# Mutating a minibinder against a Bacteroidota sigma 54 modulation protein

The target is the sigma 54 modulation protein / S30EA ribosomal protein from Bacteroidota, or possibly one domain of it. Its site is mostly β-sheet, with Glu40, His42, Lys59, Glu61, Arg63 and Val71 on strands, and Asn9, Lys68 and Pro69 in loops.

Target sequence: MTIQLNSDNNLTLHEAFRAQLNTLLSEELSRFGAHITRIEAHFSDENGQKEGQNDKLCKLEARLEGMKPIVVSNNGNTHELAVKGAINKLKTSLDSALGRLNNH

Starting 93-residue minibinder: SLPEIIETITKIIQNIIQLVLTKLDIAQTKKDIKAAKAKLAAVRAAGDDKEKEADVALELKLLYMVLDFFYWKYNYVFNKLIQNIKKLIRLLN

Modelled complex:
Amino acid sequence: MTIQLNSDNNLTLHEAFRAQLNTLLSEELSRFGAHITRIEAHFSDENGQKEGQNDKLCKLEARLEGMKPIVVSNNGNTHELAVKGAINKLKTSLDSALGRLNNH
Amino acid sequence: SLPEIIETITKIIQNIIQLVLTKLDIAQTKKDIKAAKAKLAAVRAAGDDKEKEADVALELKLLYMVLDFFYWKYNYVFNKLIQNIKKLIRLLN
């Protein structure tokens, strides 16, 4: 499983956080490792918009062997919260997609 | 500096490759949507399998979400390309 981390040019993902993200994604998605070929994470900051506090965006794109891509997005107060929520949504989507494959 | 120039050129090449691949993903997703629409129409015309109709309708909804994501990704990578080109111009001056 290949992991790629991307951010807006106005947002720097520091080396320690990038290492933390690689570990988190690898561990949380390890049980899907036979199906996932590639994970891309895209981080952005939706600053200067609204009063709302959930202005950190994380989008995850999962490429699967023999299946269409799965995409999820999540906003959070921090990039860590945004990615953790996106991981949970991705796990739910993967469980549903793989459950449907087994029932067909 | 020369290392920064090389790094920036490398990022520009990567951005261009990502834009091409994303455009191919958009084209494929549009093809999948067209096929899912035709499939949904056929299932509805037959009218004899409500579970399959619901499954195809869900597939179509998920495909539109994927299409919206790839349009967003194209713009995201395009903005990074423009910023990297501007950086290269500064480094060469």

All structures and binding effects here are computed, not measured. Each candidate adds mutations to the template, the best design so far. Mutations are always in the binder, and target residues are identified as such.

## 1. p.Glu59Trp and p.Val66Tyr

On helix 2, Glu59 forms a salt bridge with target Lys68, while Val66 grazes target Pro69 and Val71. Computed binding goes down sharply, and no reliable pose emerges. The lost charge pair or the added bulk could be responsible.

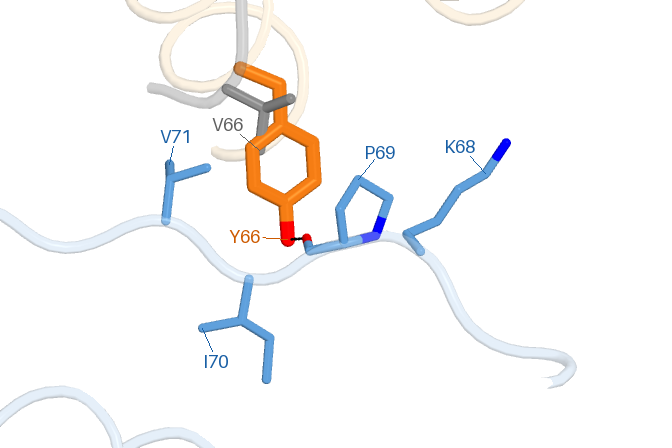
p.Val66Tyr, with the old side chain gray, the new one orange, and target Lys68, Pro69 and Val71 blue. Dashes in these pictures mark polar contacts in a single prediction; the text counts only contacts that most of the models share.

## 2. p.Phe69Tyr

Phe69, also on helix 2, rests against target His42, Lys59, Glu61 and Val71. Computed binding goes up greatly, making this the template. Tyrosine keeps that packing and adds hydrogen bonds to target His42 and Glu61, so its hydroxyl probably suits these polar surroundings.

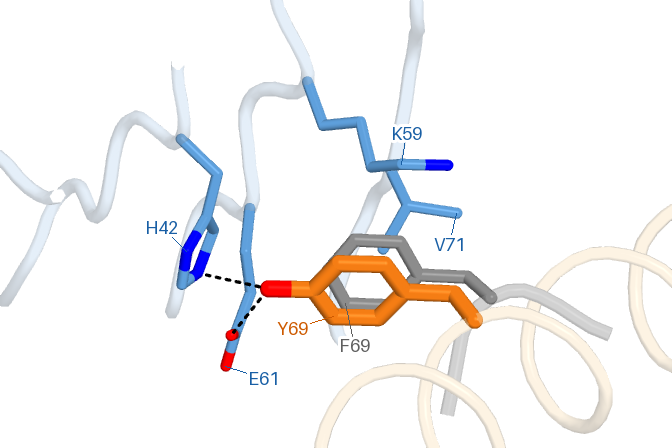
p.Phe69Tyr among target His42, Lys59, Glu61 and Val71.

## 3. p.Leu63Gln and p.Lys73His

Along helix 2, Leu63 brushes target Lys68, and Lys73 forms salt bridges with target Glu40 and Glu61. Computed binding drops steeply, with no dependable placement of the binder. Histidine, shorter and mostly neutral, probably cannot sustain those bridges, though neither mutation is tested alone.

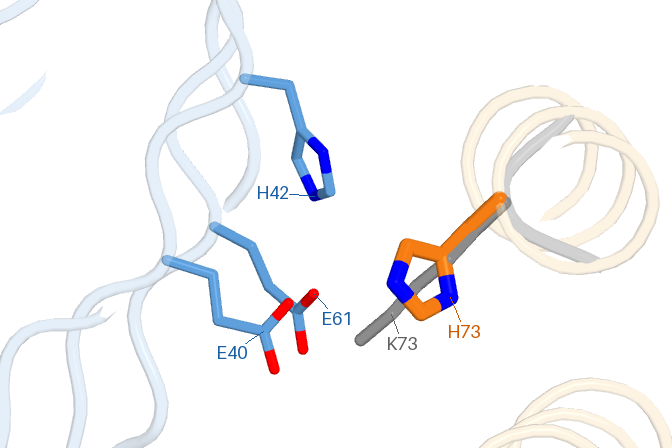
p.Lys73His laid onto the template's pose, with target Glu40, His42 and Glu61.

## 4. p.Asp32Glu, p.Tyr69His and p.Phe70Tyr

Asp32 on helix 1 touches target Lys68, Tyr69 hydrogen-bonds to target His42 and Glu61, and Phe70 lies against target Arg63 and Pro69. The result is a large fall in computed binding. Glu32 keeps its contact, His69 loses target His42, and Tyr70 leaves target Pro69 while bonding to target Glu61 and Arg63. These contacts single out no cause.

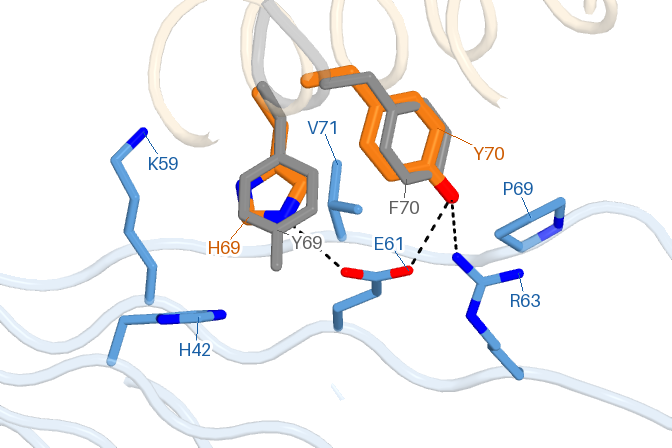
p.Tyr69His and p.Phe70Tyr with target His42, Glu61, Arg63 and Pro69.

## 5. p.Tyr69Phe, p.Tyr76Phe and p.Asn93Gln

Tyr69 bonds to target His42 and Glu61. Tyr76 covers target Asn6, Ser7 and His42 and bonds to that serine's backbone, while terminal Asn93 has no lasting contact. Computed binding goes far down. Both phenylalanines still pack, so the missing hydrogen bonds are a plausible cause, though each position's share is unknown.

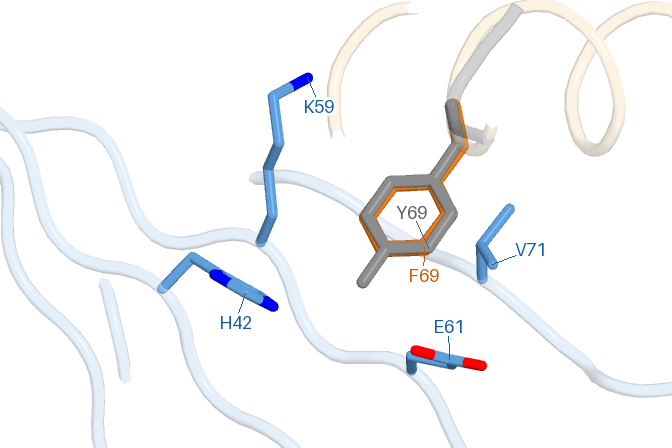
p.Tyr69Phe beside target His42, Lys59, Glu61 and Val71.

## 6. p.Val66Leu, p.Lys73Tyr and p.Tyr76Lys

Val66 meets target Val71, Lys73 pairs with target Glu40 and Glu61, and Tyr76 lies over target Asn6, Ser7 and His42. Computed binding falls heavily, leaving the pose uncertain. Exchanging lysine and tyrosine probably separates both the charge and the ring from their partners.

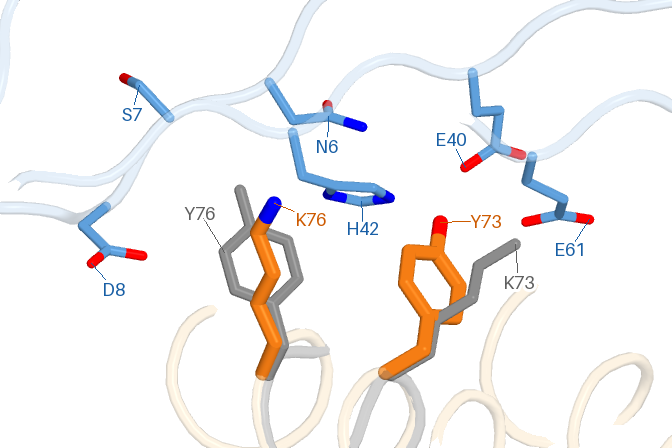
p.Tyr76Lys and p.Lys73Tyr laid onto the template's pose, with target Ser7, Glu40, His42 and Glu61.

## 7. p.Gln18Val, p.Trp72Gln and p.Gln83Leu

Trp72 leans on target His42 and Lys59, while Gln18 and Gln83 skim target Gln4 and Asn9, respectively. Computed binding goes down sharply, and no convincing complex forms. Losing the broad indole surface is the likeliest explanation, although the other mutations may contribute.

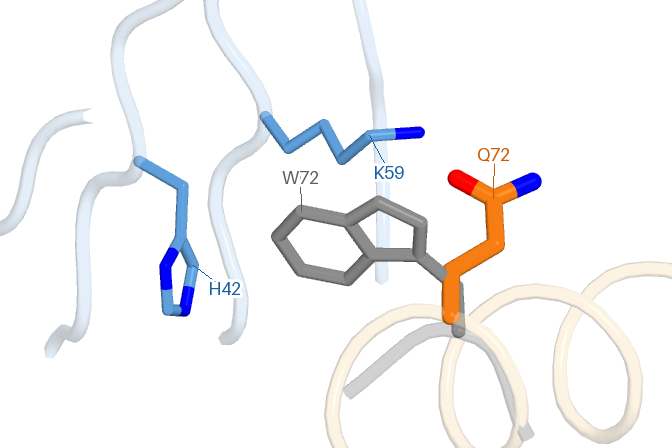
p.Trp72Gln laid onto the template's pose, with target His42 and Lys59.

## 8. p.Leu63Asp and p.Tyr76Phe

Leu63 only just reaches target Lys68, and Tyr76 hydrogen-bonds to the backbone of target Ser7. Computed binding goes up, and both mutations enter the template. Asp63 forms a salt bridge with target Lys68, while Phe76 gives up the hydrogen bond and extends its packing to target Asp8. Either the charge pair or the packing could supply the gain.

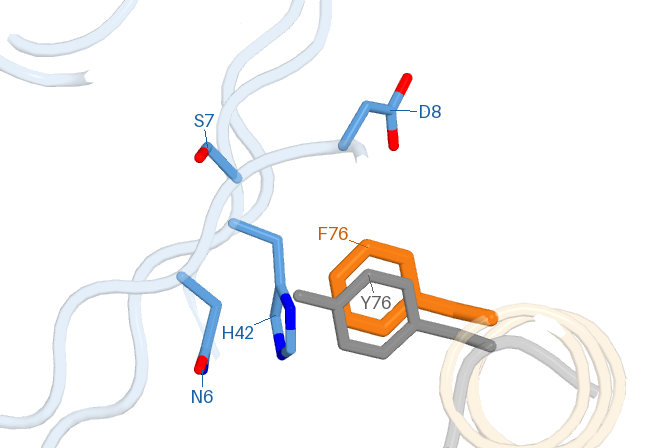
p.Tyr76Phe with target Asn6, Ser7, Asp8 and His42.

## 9. p.Asp25Tyr, p.Phe76Thr and p.Gln83Asp

Asp25 on helix 1 pairs with target Arg63, close to the like-charged target Glu61. Phe76 covers target Asn6 through Asp8 and His42, and Gln83 touches target Asn9. Computed binding drops a long way. The binder adopts a different pose, with Tyr25 against target Asn77, Thr78 and Leu81, and neither Thr76 nor Asp83 holding a contact. Removing a salt bridge and a ring together may undo the original docking.

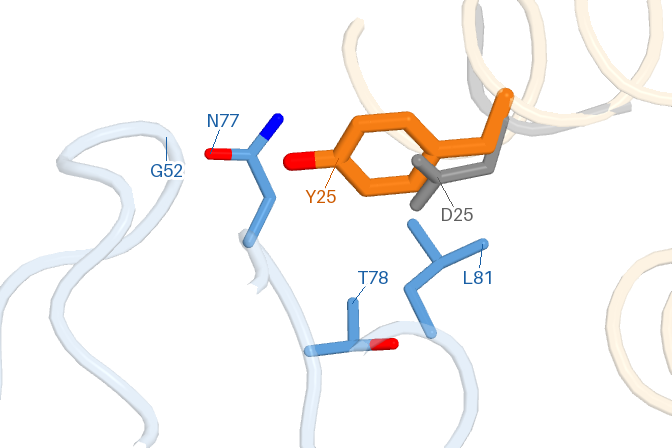
p.Asp25Tyr near target Asn77, Thr78 and Leu81, with the old binder laid onto the new pose.

## 10. p.Met65Glu and p.Tyr69His

Met65 grazes target Val71, and Tyr69 bonds to target His42 and Glu61. Computed binding is essentially unchanged, so the template stays. Glu65 remains peripheral. His69 loses target His42 but keeps the other packing and the bond to target Glu61, which apparently suffices.

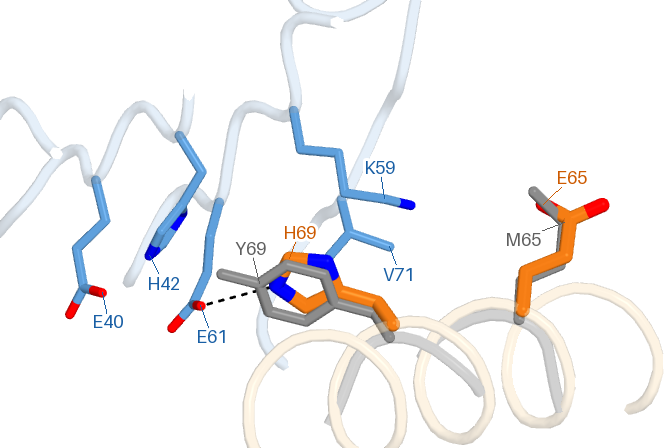
p.Tyr69His and p.Met65Glu with target His42, Glu61 and Val71.

## 11. p.Tyr69His

Here only Tyr69 changes, at its position against target His42, Lys59, Glu61 and Val71. Computed binding holds level, and the template keeps tyrosine. His69 again bonds to target Glu61, and Phe70 gains contact with target Arg63. This tolerance suggests that candidate 4 suffered from its other mutations, although its template differed.

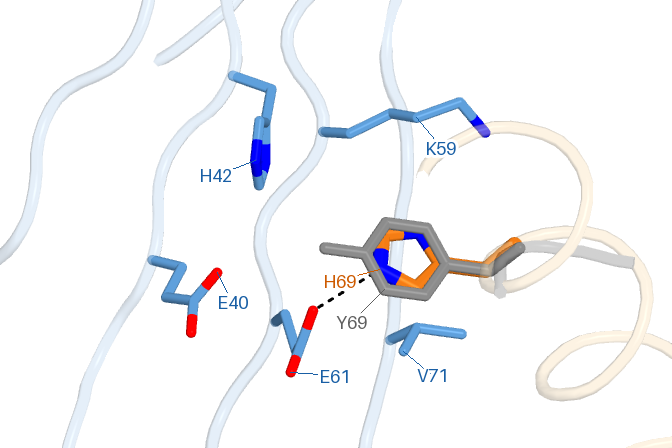
p.Tyr69His among target His42, Lys59, Glu61 and Val71.

## 12. p.Asp55Glu, p.Tyr69Met and p.Gln83Gly

Asp55 on helix 2 has no regular partner, Tyr69 engages target His42 and Glu61, and Gln83 rests on target Asn9. Computed binding goes down greatly. Glu55 and Gly83 only skim target Arg100 and Asn9, respectively. Met69 retains just target Lys59 and Val71, making the lost ring and its polar contacts the main suspects.

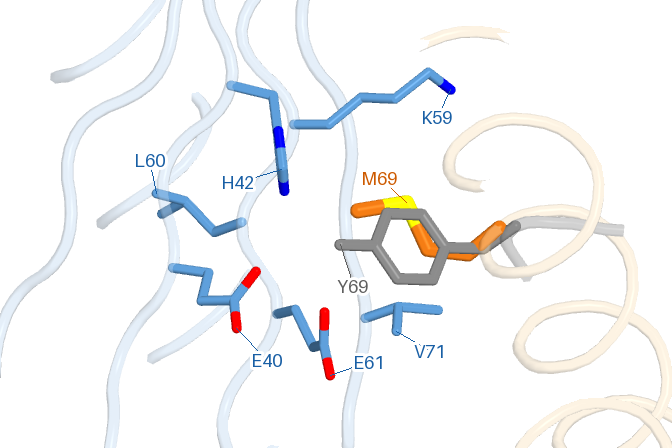
p.Tyr69Met with target His42, Lys59, Glu61 and Val71.

## 13. p.Val66Ile and p.Lys73Tyr

Val66 contacts target Val71, while Lys73 bridges target Glu40 and Glu61 despite nearby target Arg38 and Arg63. A steep decline in computed binding follows. Ile66 makes only light contact, and Tyr73 hydrogen-bonds to target Glu40. The pose shifts, and Tyr69 loses target His42. A neutral hydroxyl seems a poor substitute for a positive charge between two carboxylates.

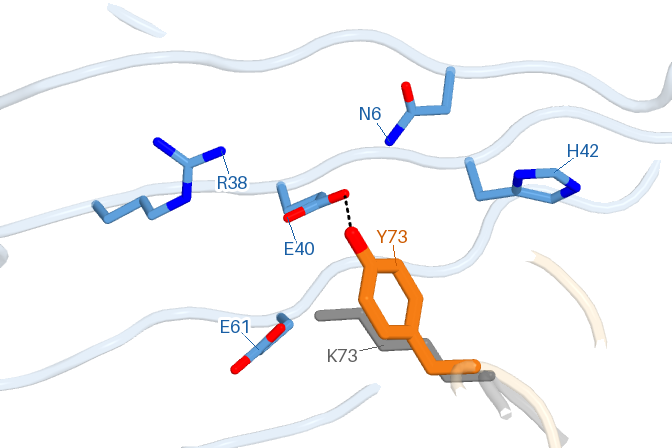
p.Lys73Tyr with target Arg38, Glu40, His42 and Glu61.

## 14. p.Asp55Glu, p.Met65Gln and p.Gln83Gly

Asp55 lacks a steady partner, Met65 brushes target Val71, and Gln83 lies against target Asn9. Computed binding rises, and all three mutations join the template. Glu55, Gln65 and Gly83 lightly touch target Arg100, Val71 and Asn9, respectively. Lys73 is no longer close to target Arg38, but that also happens in candidate 10 without benefit, so the contacts leave this gain unexplained.

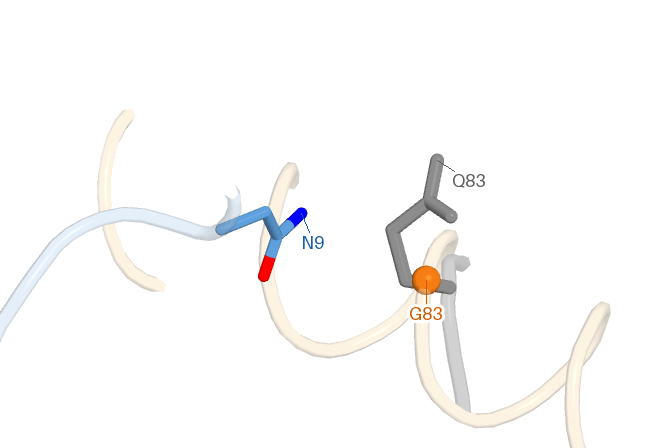
p.Gln83Gly beside target Asn9.

## 15. p.Tyr64Lys and p.Val66Phe

Tyr64 makes no persistent contact, and Val66 sits lightly against target Pro69 and Val71. Computed binding falls sharply. Lys64 stays unengaged, while Phe66 presses on target Lys68 and Pro69. Asp32 loses its packing with target Lys68, as does Tyr69 with target His42, suggesting that the larger side chain disturbs the fit.

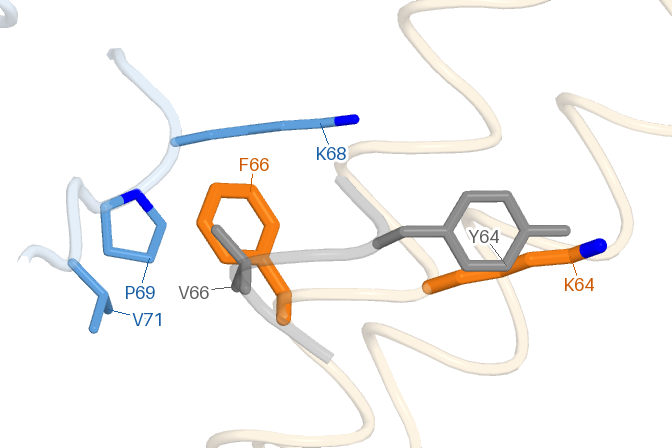
p.Val66Phe and p.Tyr64Lys with target Lys68, Pro69 and Val71.

## 16. p.Pro3Met, p.Ala36Thr and p.Val66Asn

Pro3 and Ala36 on helix 1 have no stable partners, while Val66 grazes target Pro69 and Val71. Computed binding hardly moves, and the template stands. Met3 remains unengaged, Thr36 brushes target Lys68, and Asn66 bonds to the backbone of target Pro69. Asparagine may fit because it is close to valine in size.

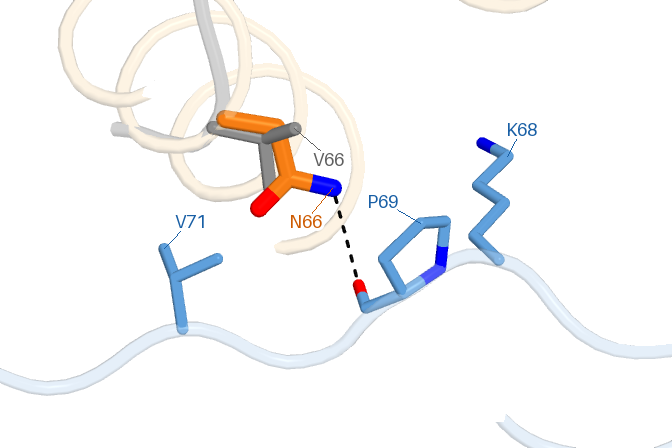
p.Val66Asn near target Lys68, Pro69 and Val71.

## 17. p.Gln65Tyr and p.Tyr69Met

Gln65 skims target Val71, and Tyr69 bonds to target His42 and Glu61. Computed binding goes down by a wide margin. Tyr65 stays peripheral, whereas Met69 loses both polar partners. As in candidate 12, methionine is the probable cause, though it is never isolated.

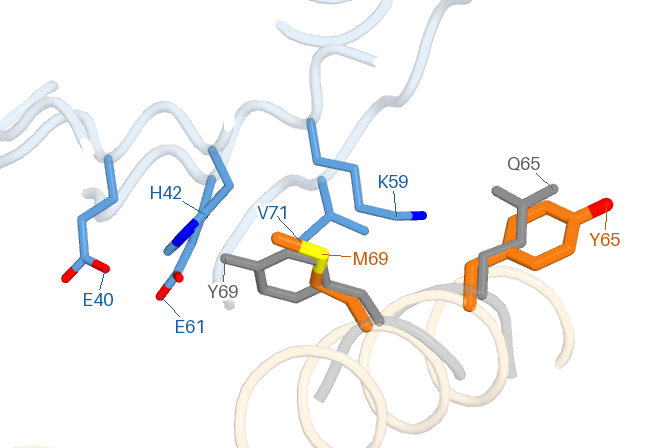
p.Tyr69Met and p.Gln65Tyr with target His42, Lys59, Glu61 and Val71.

## 18. p.Ile6Pro, p.Ala36Thr and p.Tyr69Phe

Ile6 and Ala36 on helix 1 make no lasting contacts, while Tyr69 bonds to target His42 and Glu61. Computed binding stays about the same, leaving the template in place. Pro6 is unengaged, Thr36 grazes target Lys68, Phe69 packs without hydrogen bonds, and Lys73 gains contact with target His42. Given candidate 2, the hydroxyl's value seems to depend on context, in a way the contacts do not clearly explain.

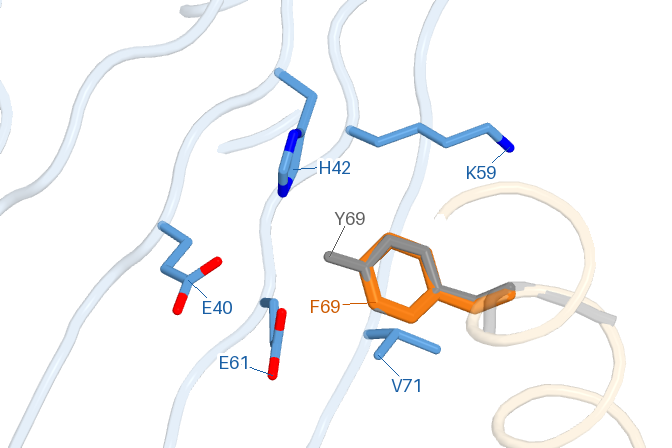
p.Tyr69Phe with target Glu40, His42, Lys59 and Glu61.

## What this target wants from a binder

Candidate 14 is the best overall, with computed binding far above the start. It carries p.Asp55Glu, p.Leu63Asp, p.Met65Gln, p.Phe69Tyr, p.Tyr76Phe and p.Gln83Gly.

Final sequence: SLPEIIETITKIIQNIIQLVLTKLDIAQTKKDIKAAKAKLAAVRAAGDDKEKEAEVALELKLDYQVLDYFYWKYNFVFNKLIGNIKKLIRLLN

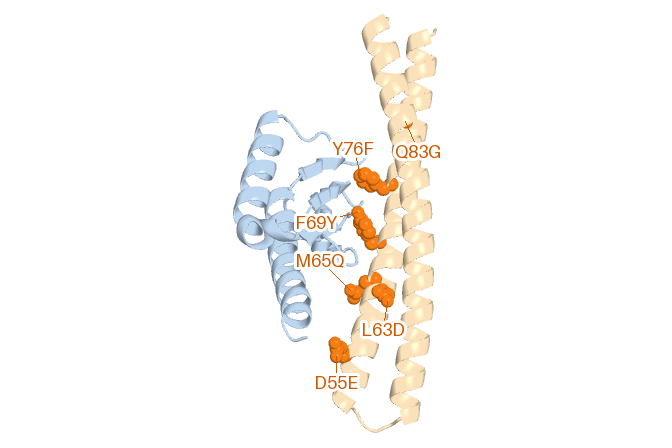
The final complex, with the target pale blue, the binder pale orange, and side chains that differ from the start as orange spheres.

The predictions favor a helix that lays aromatic rings across the sheet. Binder position 69 prefers a ring against target Lys59, Glu61 and Val71. Tyrosine is best supported, although histidine matches it in one template and phenylalanine does in one combination. Trp72 covers target His42 and Lys59, and phenylalanine or tyrosine at binder position 76 covers target Asn6 and Ser7.

They also favor complementary charges around those rings: Lys73 for target Glu40 and Glu61, Asp25 for target Arg63, and Glu59 and Asp63 for target Lys68. Binder position 66 appears to suit a compact valine or asparagine, while position 65 accepts polar side chains.

The predictions disfavor binders with methionine at 69, larger hydrophobic or aromatic residues at 66, no ring at 72 or 76, or broken salt bridges at 25, 59 or 73. Each of these cautions is inferred from candidates carrying several mutations.